# Fitting an antibody to a Ruegeria marina secretion domain

A binder must bury nonpolar surface without stranding polar groups that were better off in water. This site mixes both kinds of chemistry: alanine, valine and leucine side chains lie among serines, an asparagine, an aspartate and exposed backbone, spread over helices, strands and loops. The target is the type I secretion C-terminal target domain (VC_A0849 subclass) from Ruegeria marina, and the binder is an antibody Fv.

Target sequence: MYAGPGADVIVFSQGTDTALFFSTAFDQIDLSGVAEITDFADLSANHLADVGGNAVITDGLGNSLTISGVLSAALTADDFIF

Starting antibody: VH: EVQLQQSGTVLARPGASVKMSCEASGYTFKILQIHWVKQRPGQGLEWIGAILANINLISYIQKFKGKAKLTAVTSTTSVYMELSSLTNEDSAVYYCTLIRNPDYTYYWGQGTLVTVSA VL: EIVLTQSPVTLSVTPGDSVSLSCRASRDVDDFLHWFQQTSHESPRLLIKYASERASGIPSRFSGSGSGTDFTLSINSVETEDFGMYFCQQVFGEVYTFGGGTKLEIK

Modelled complex:
């Protein structure tokens, strides 16, 4: 998955996916279709880790989204749609 | 309460392999990332690598690529590290650690002592 | 790999002294630097997270400062329980690294 220039919305989807060129200033990750993840506190505590210099979101069902070049601590609630 | 229980002391000969375990308990983990750290007697700490067990994503520092192998069983909270081609330089205590958000709390296992001698 | 250089290697002080320990990174790590203490044969404990935030339960005599490449751990009025090893760790890179450590010992 590619985040282009401007404000983009990346939808969390099935499988093992990677978001490239994600900007915390302009882009968002849409988790509204992910029942396993309820809010930013739940995401941060139960669904987010850093691996190899990248934040990784997992729904606990084998699906994941790797946010290339972004560490989990740089993410805030504003970066997500629930 | 979160606890990390590591397997017991290993006595090994040069050239052998050893596989040690780290079992997390005291919580239902939706995400489990275990880091491994080496400490030789009287020496500092060396980060070896980490495994995100849920999706088997693994990272190693270059020094330990080919030396250490991290594995996990996704149906359990156990993570393993295998050290191969052992030498005296591998004699150390090996810790596993777990970080819990949002408080960024570090949990450490008690360590596994590995002694390599001829 | 990001190299962390701690100085001094050893620091000999009397209880009640105030001290500063240095950690210098080979690259900019923003504030993604932690400090650990190891005062016994047991596992290290986290003192300072993200350069300046005290971990839960850590006494206020410990403080951290810095960003980028130069970081300092300060101990105001060293107590006898503080003697031991101090390590910095960066969590910015693809792989994590520790500094070589500073030994705080009684004079």
């Amino acid at each position: 998955m590619y985040a282009g220039p401007g404000a983009d919305v990346i939808v969390f989807s099935q499988g093992t996916d990677t978001a490239l060129f994600f900007s915390t200033a302009f882009d968002q990750i849409d988790l509204s279709g992910v029942a396993e993840i309820t809010d930013f506190a739940d995401l941060s505590a139960n669904h987010l880790a850093d691996v190899g210099g990248n934040a990784v979101i997992t729904d606990g069902l084998g699906n994941s989204l790797t946010i290339s070049g972004v560490l989990s601590a740089a993410l805030t609630a504003d970066d997500f749609i629930f | 309460e979160v606890q990390l229980q590591q397997s017991g002391t290993v006595l090994a000969r040069p050239g052998a392999s050893v596989k040690m375990s780290c079992e997390a308990s005291g919580y239902t983990f939706k995400i489990l990332q275990i880091h491994w750290v080496k400490q030789r007697p009287g020496q500092g700490l060396e980060w070896i690598g980490a495994i995100l067990a849920n999706i088997n994503l693994i990272s190693y520092i270059q020094k330990f690529k080919g030396k250490a192998k991290l594995t996990a069983v996704t149906s359990t909270t156990s993570v393993y590290m295998e050290l191969s081609s052992l030498t005296n330089e591998d004699s150390a205590v090996y810790y596993c650690t777990l970080i819990r958000n949002p408080d960024y709390t570090y949990y450490w296992g008690q360590g596994t002592l590995v002694t390599v001698s001829a | 790999e990001i190299v962390l250089t701690q100085s001094p290697v050893t620091l000999s002080v009397t209880p009640g002294d105030s001290v500063s320990l240095s950690c210098r990174a080979s690259r900019d790590v923003d504030d993604f630097l932690h400090w650990f203490q190891q005062t016994s044969h047991e596992s290290p404990r986290l003192l300072i997270k993200y350069a300046s935030e005290r971990a839960s339960g850590i006494p206020s005599r410990f403080s951290g400062s810095g960003s980028g490449t130069d970081f300092t751990l300060s101990i105001n009025s060293v107590e006898t329980e503080d003697f031991g090893m101090y390590f910095c760790q960066q969590v910015f890179g693809e792989v994590y690294t520790f500094g070589g450590g500073t030994k705080l010992e009684i004079k």

Residues are numbered sequentially along each chain, without an antibody numbering scheme. All structures and outcomes here are computed predictions, with no assay behind them. Each variant is made from, and compared with, the best design so far, called the template.

## 1. Heavy-chain D103F

Asp103, in CDR-H3, has no steady contact with the target. With phenylalanine in its place, the variant ranks about the same, and the template stays. The ring packs on target Ser44, while heavy-chain Arg100 and Asn101 gain hydrogen bonds to the target backbone. These added contacts bring no predicted advantage.

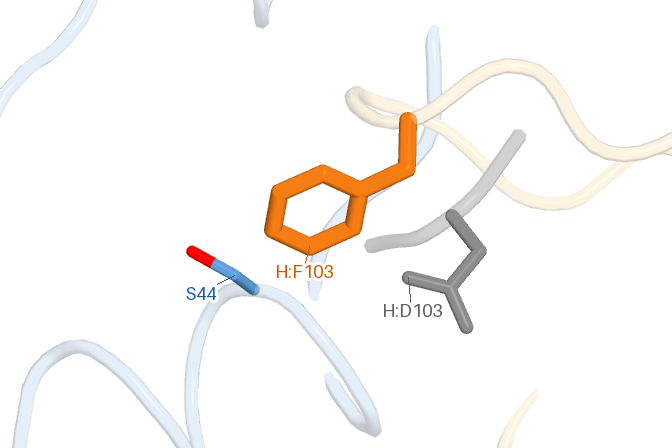
Heavy-chain D103F beside target Ser44, with the old binder laid onto the new pose, the old side chain gray, the new one orange and target residues blue. Throughout, dashed lines are the polar contacts of just the one model drawn; the discussion ignores those that don't recur across predictions.

## 2. Heavy-chain I31T and S59D, light-chain F32Y

Heavy-chain Ile31 packs along target Asn46 to Ala49 and against Thr58, and Ser59 grazes target Gly52. Light-chain Phe32 rests on target Leu71 and Ala73. The variant ranks far worse and is dropped. No reliable pose emerges, so its contacts cannot be read. Making the well-packed Ile31 smaller and more polar could be costly, but the three mutations cannot be separated here.

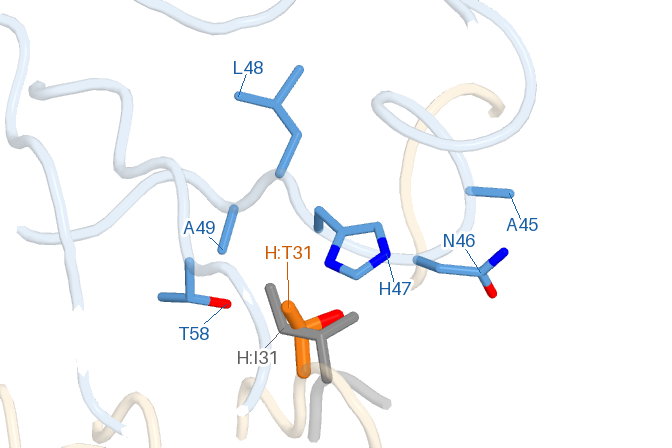
Heavy-chain I31T, with target Ala45 to Ala49 and Thr58.

## 3. Heavy-chain N101S

Asn101, in CDR-H3, only brushes target Ser44, Ala45 and Leu48. Shortening it to serine leaves the ranking essentially unchanged, so the template stands. Ser101 packs on target Asp50 and hydrogen-bonds to its backbone. Heavy-chain Pro102 and Tyr104 also gain contacts, but the gains may merely offset the cost of burying polar groups.

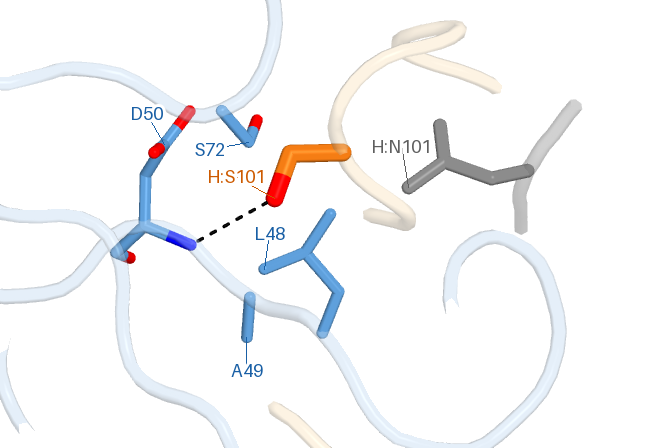
Heavy-chain N101S near target Leu48, Ala49, Asp50 and Ser72, with the old binder laid onto the new pose.

## 4. Heavy-chain N101S, P102Y and D103F

The two earlier CDR-H3 mutations now flank a replacement of Pro102, which packs on target Ala45. In the template, Asn101 makes only glancing contact and Asp103 nothing steady. This variant is expected to be a stronger binder and becomes the template.

Tyr102 spreads across target Phe40, Ser44, Leu48, Ser72 and Ala73. Ser101 packs on Ala49 and Asp50 and bonds to the Asp50 backbone, while Phe103 covers Ser44 and Ala45. An aromatic ring plausibly buries the Phe40 and Leu48 patch better than proline can. However, P102Y is not tested alone and may depend on its neighbours, so the credit belongs to the combination.

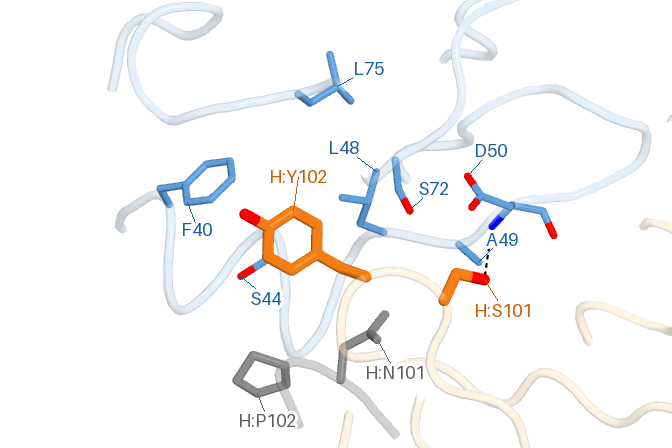
Heavy-chain P102Y and N101S with target Phe40, Ser44, Leu48, Asp50 and Ser72, the old binder laid onto the new pose.

## 5. Heavy-chain Q33L

Gln33, in CDR-H1, hydrogen-bonds to the backbone of target Asp50. The leucine variant ranks better and is carried forward. Leu33 gives up that bond and packs on target Ala49, and heavy-chain Leu57 gains contact with target Val56. Since heavy-chain Ser101 already partners the Asp50 backbone, nonpolar packing is probably worth more here than another polar group.

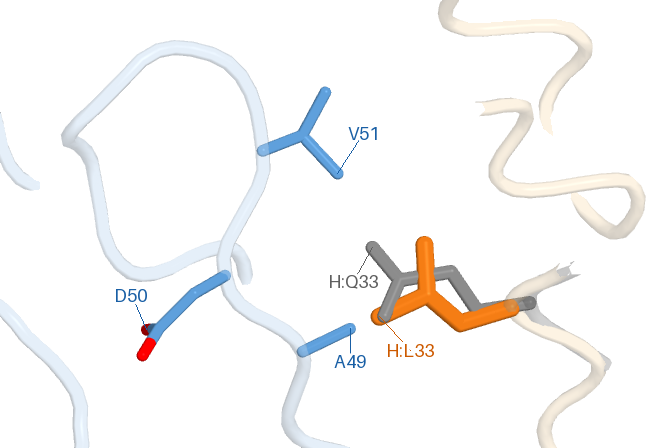
Heavy-chain Q33L beside target Ala49, Asp50 and Val51.

## 6. Heavy-chain Y104G

Tyr104, in CDR-H3, lies at the very edge of contact with target Asp50. Removing its side chain gives a variant that is expected to be a stronger binder, and it becomes the template. Gly104 makes no steady contact, and heavy-chain Tyr102 and light-chain Phe32 both lose their packing on target Ala73. The contacts do not explain the gain, though glycine may let the loop settle with less strain.

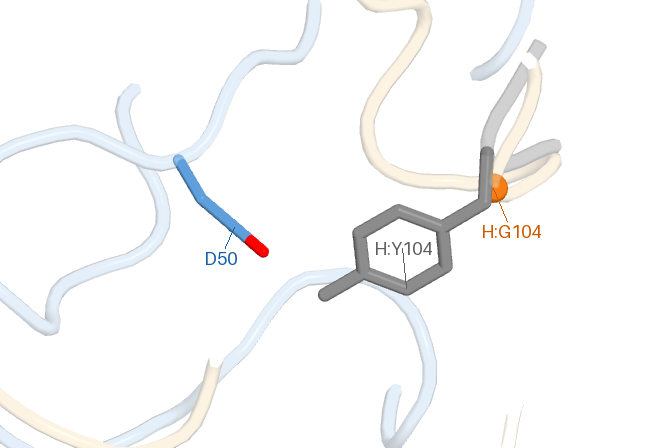
Heavy-chain Y104G near target Asp50.

## 7. Light-chain F32H

Phe32, in CDR-L1, now packs only on target Leu71. Histidine neither raises nor lowers the ranking appreciably, and the template is retained. His32 keeps the Leu71 contact, suggesting that a smaller, more polar ring can do the same job.

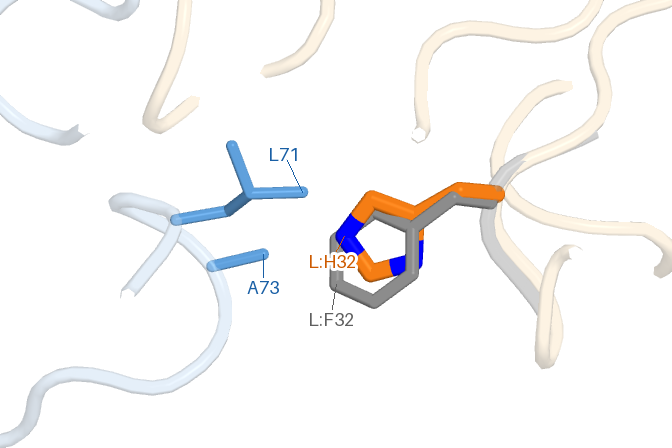
Light-chain F32H beside target Leu71 and Ala73.

## 8. Light-chain Y96D

Tyr96, in CDR-L3, scarcely reaches target Asp50. The aspartate variant ranks level with the template and is not adopted. Asp96 has no steady target contact, so it probably stays too far from Asp50 for the like charges to matter much.

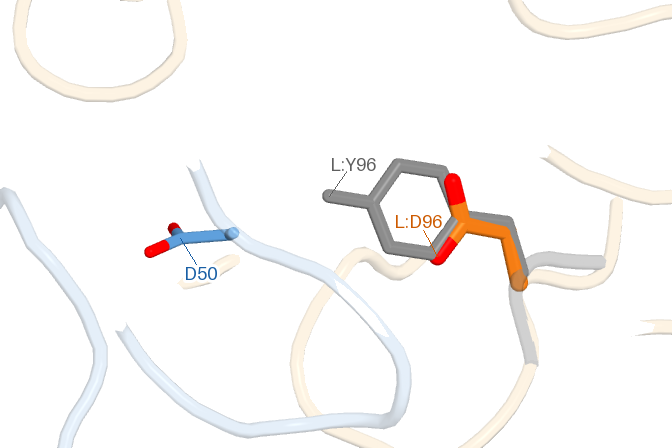
Light-chain Y96D near target Asp50.

## 9. Heavy-chain K30H and S101P, light-chain F92I

Heavy-chain Lys30 packs on target Asn46 and hydrogen-bonds to it through its own backbone. Heavy-chain Ser101 holds target Ala49 and Asp50, while light-chain Phe92 skims target Gly53 and Leu71. The variant is expected to be a much weaker binder and is discarded.

His30 lies against target Gly60 instead, Pro101 makes only faint contacts, and Ile92 packs on Leu71. Heavy-chain Leu33 loses target Ala49, and Tyr102 loses Phe40. Proline has neither a hydroxyl nor a backbone NH to donate a hydrogen bond, which may contribute, but no single mutation can be blamed.

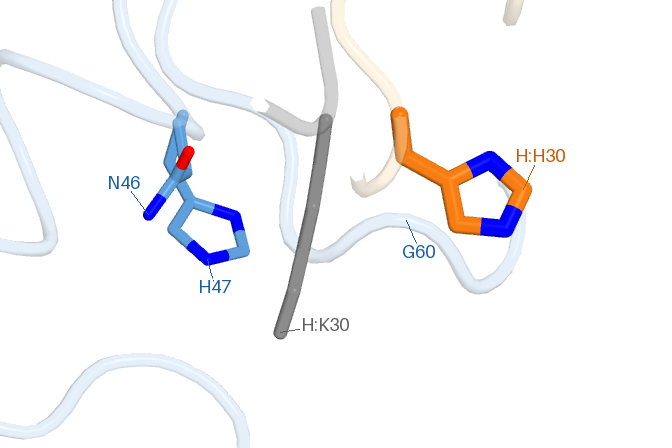
Heavy-chain K30H with target Asn46, His47 and Gly60.

## 10. Heavy-chain L33D, Y102R and F103E

Leu33 packs on target Ala49, Tyr102 on Phe40, Ser44, Leu48 and Ser72, and Phe103 on Ser44 and Ala45. With all three charged, the variant ranks far worse, and the template stays.

Asp33 and Glu103 hardly meet the target. Arg102 still packs on Phe40 and Ser72 and adds hydrogen bonds to the Ser72 and Leu75 backbone, but loses Ser44 and Leu48. Taken together, the new bonds seem unable to repay the lost packing and the cost of drawing charges out of water.

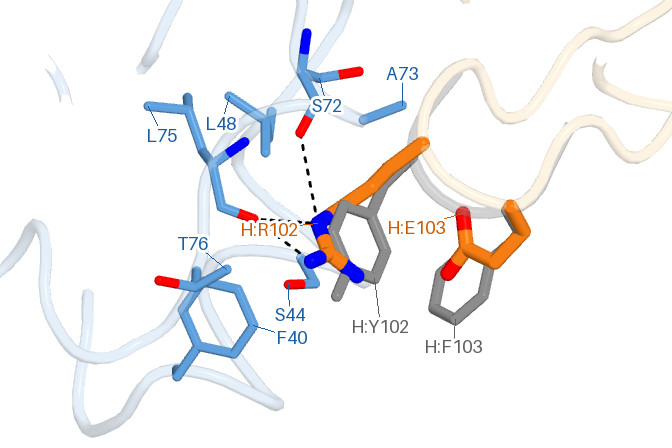
Heavy-chain Y102R and F103E with target Phe40, Ser44, Leu48, Ser72 and Leu75.

## 11. Light-chain F32Y

This mutation returns alone, on a template in which Phe32 rests on target Leu71. The ranking holds steady, and phenylalanine is kept. Tyr32 makes the same contact, so the position appears to accept various rings. This hints that the heavy-chain mutations caused the setback in variant 2, although that template was different.

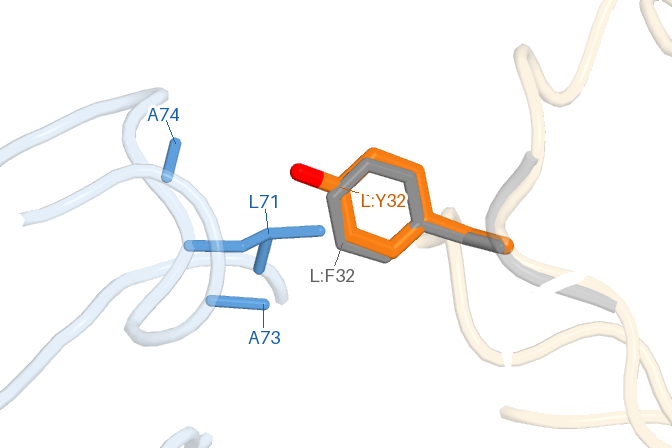
Light-chain F32Y beside target Leu71, Ala73 and Ala74.

## 12. Light-chain Y50L

Tyr50, in CDR-L2, packs on target Ala73. The leucine variant is expected to be a far weaker binder and is set aside. Leu50 has no steady target contact. Heavy-chain Tyr102 and light-chain Phe32 take up Ala73, but heavy-chain Lys30 loses its bond to target Asn46, Leu33 loses Ala49, and Ile55 loses Thr58. Such widespread changes suggest that the tyrosine helps set the angle of the whole antibody.

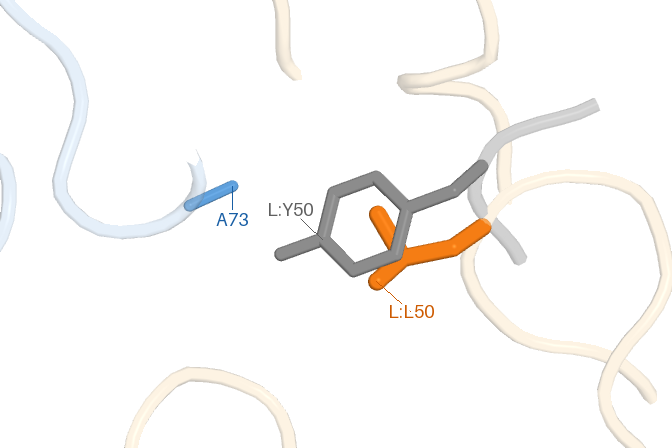
Light-chain Y50L near target Ala73.

## 13. Heavy-chain Y102F

Tyr102 covers target Phe40, Ser44, Leu48 and Ser72, and its backbone hydrogen-bonds to Ser72. Without the hydroxyl, the variant ranks about the same, so tyrosine remains. Phe102 preserves all these contacts, implying that the ring and backbone do the work.

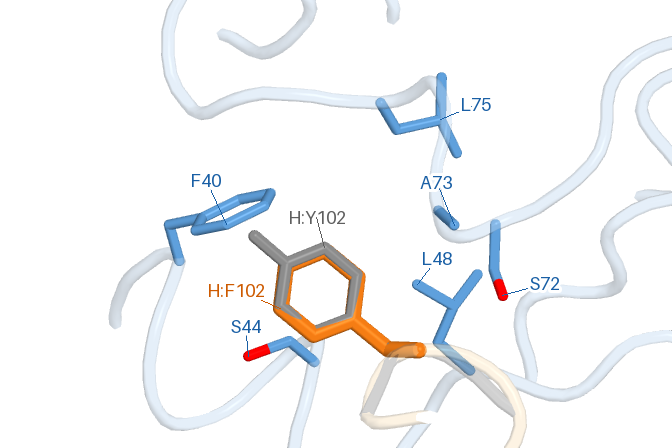
Heavy-chain Y102F among target Phe40, Ser44, Leu48 and Ser72.

## 14. Heavy-chain F103Y, light-chain D31K and F32Y

Heavy-chain Phe103 packs on target Ser44 and Ala45. Light-chain Asp31 has no steady contact, and Phe32 lies on target Leu71. The variant ranks alongside the template, which is retained. Tyr103 keeps its packing and adds hydrogen bonds to Ser44 and the Ala45 backbone, perhaps only replacing bonds to water. Lys31 remains clear of the target, and Tyr32 stays on Leu71.

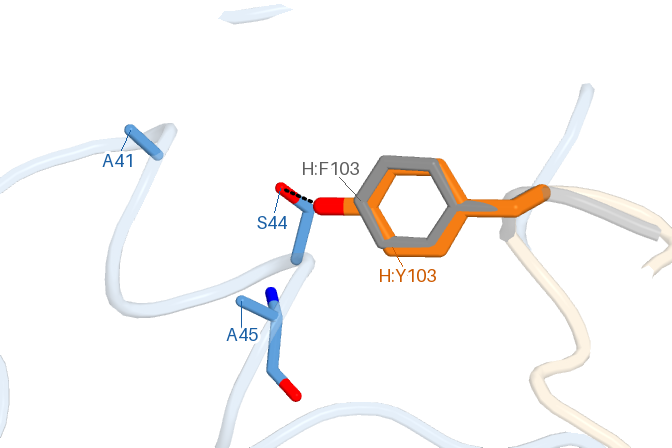
Heavy-chain F103Y beside target Ala41, Ser44 and Ala45.

## 15. Light-chain E94H

Glu94, in CDR-L3, packs on target Gly52. Histidine makes no clear difference to the ranking and is not kept. His94 touches the same glycine, so this loop contact probably does not depend on a negative charge.

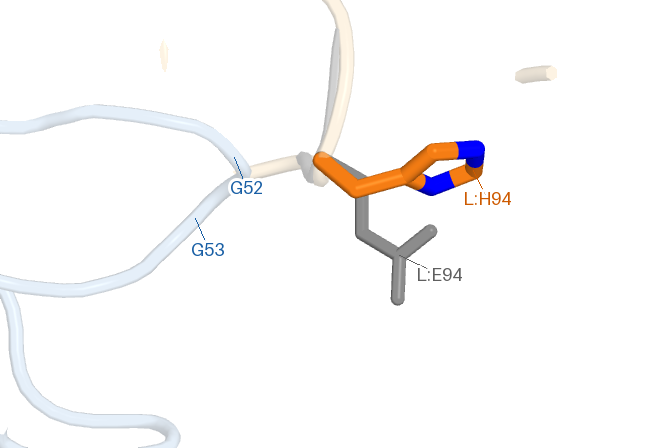
Light-chain E94H beside target Gly52 and Gly53.

## 16. Heavy-chain I55A

Ile55, in CDR-H2, packs on target Thr58. The alanine variant ranks worse, and isoleucine stays. Ala55 only grazes target Thr58 and Ser64, and heavy-chain Leu57 loses target Val51. A methyl group is apparently too short to seat this loop on the strands.

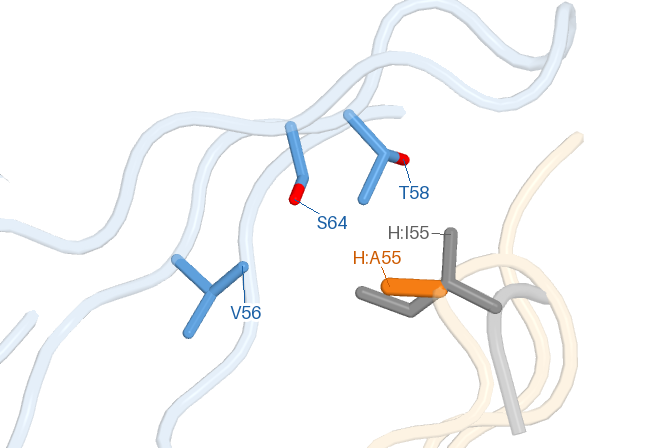
Heavy-chain I55A with target Val56, Thr58 and Ser64.

## What this target asks of a binder

The best design is variant 6, carrying heavy-chain Q33L, N101S, P102Y, D103F and Y104G. It ranks far better than the starting antibody, and its interface is predicted with confidence.

Final antibody: VH: EVQLQQSGTVLARPGASVKMSCEASGYTFKILLIHWVKQRPGQGLEWIGAILANINLISYIQKFKGKAKLTAVTSTTSVYMELSSLTNEDSAVYYCTLIRSYFGTYYWGQGTLVTVSA VL: EIVLTQSPVTLSVTPGDSVSLSCRASRDVDDFLHWFQQTSHESPRLLIKYASERASGIPSRFSGSGSGTDFTLSINSVETEDFGMYFCQQVFGEVYTFGGGTKLEIK

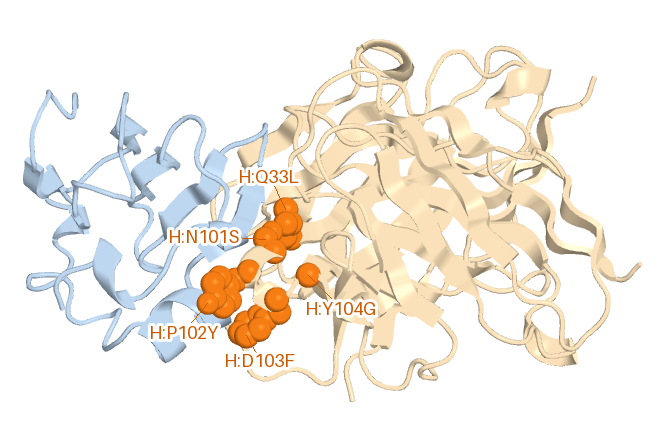
The final complex, with the target pale blue, the binder pale orange and side chains that differ from the start as orange spheres.

The predictions favor a largely nonpolar heavy-chain surface. Ile31 lies along target Asn46 to Ala49, Leu33 covers Ala49, and Leu52, Ile55 and Leu57 together cover the strand residues Ala49, Val51, Val56 and Thr58. In CDR-H3, the favored pattern is serine at 101, tyrosine or phenylalanine at 102 over target Phe40 and Leu48, another ring at 103 against the helix, and glycine at 104. Hydrogen bonds from heavy-chain Lys30, Ser101 and Tyr102 to target Asn46, Asp50 and Ser72 accompany this packing.

On the light chain, the predictions favor keeping Tyr50 against target Ala73, while positions 32, 94 and 96 tolerate the substitutions tried. They argue against shrinking heavy-chain Ile55, swapping light-chain Tyr50 for leucine, or charging heavy-chain 33, 102 and 103 together. The combinations containing heavy-chain I31T or S101P are also best avoided, and extra hydrogen bonds alone are no reason to expect stronger binding.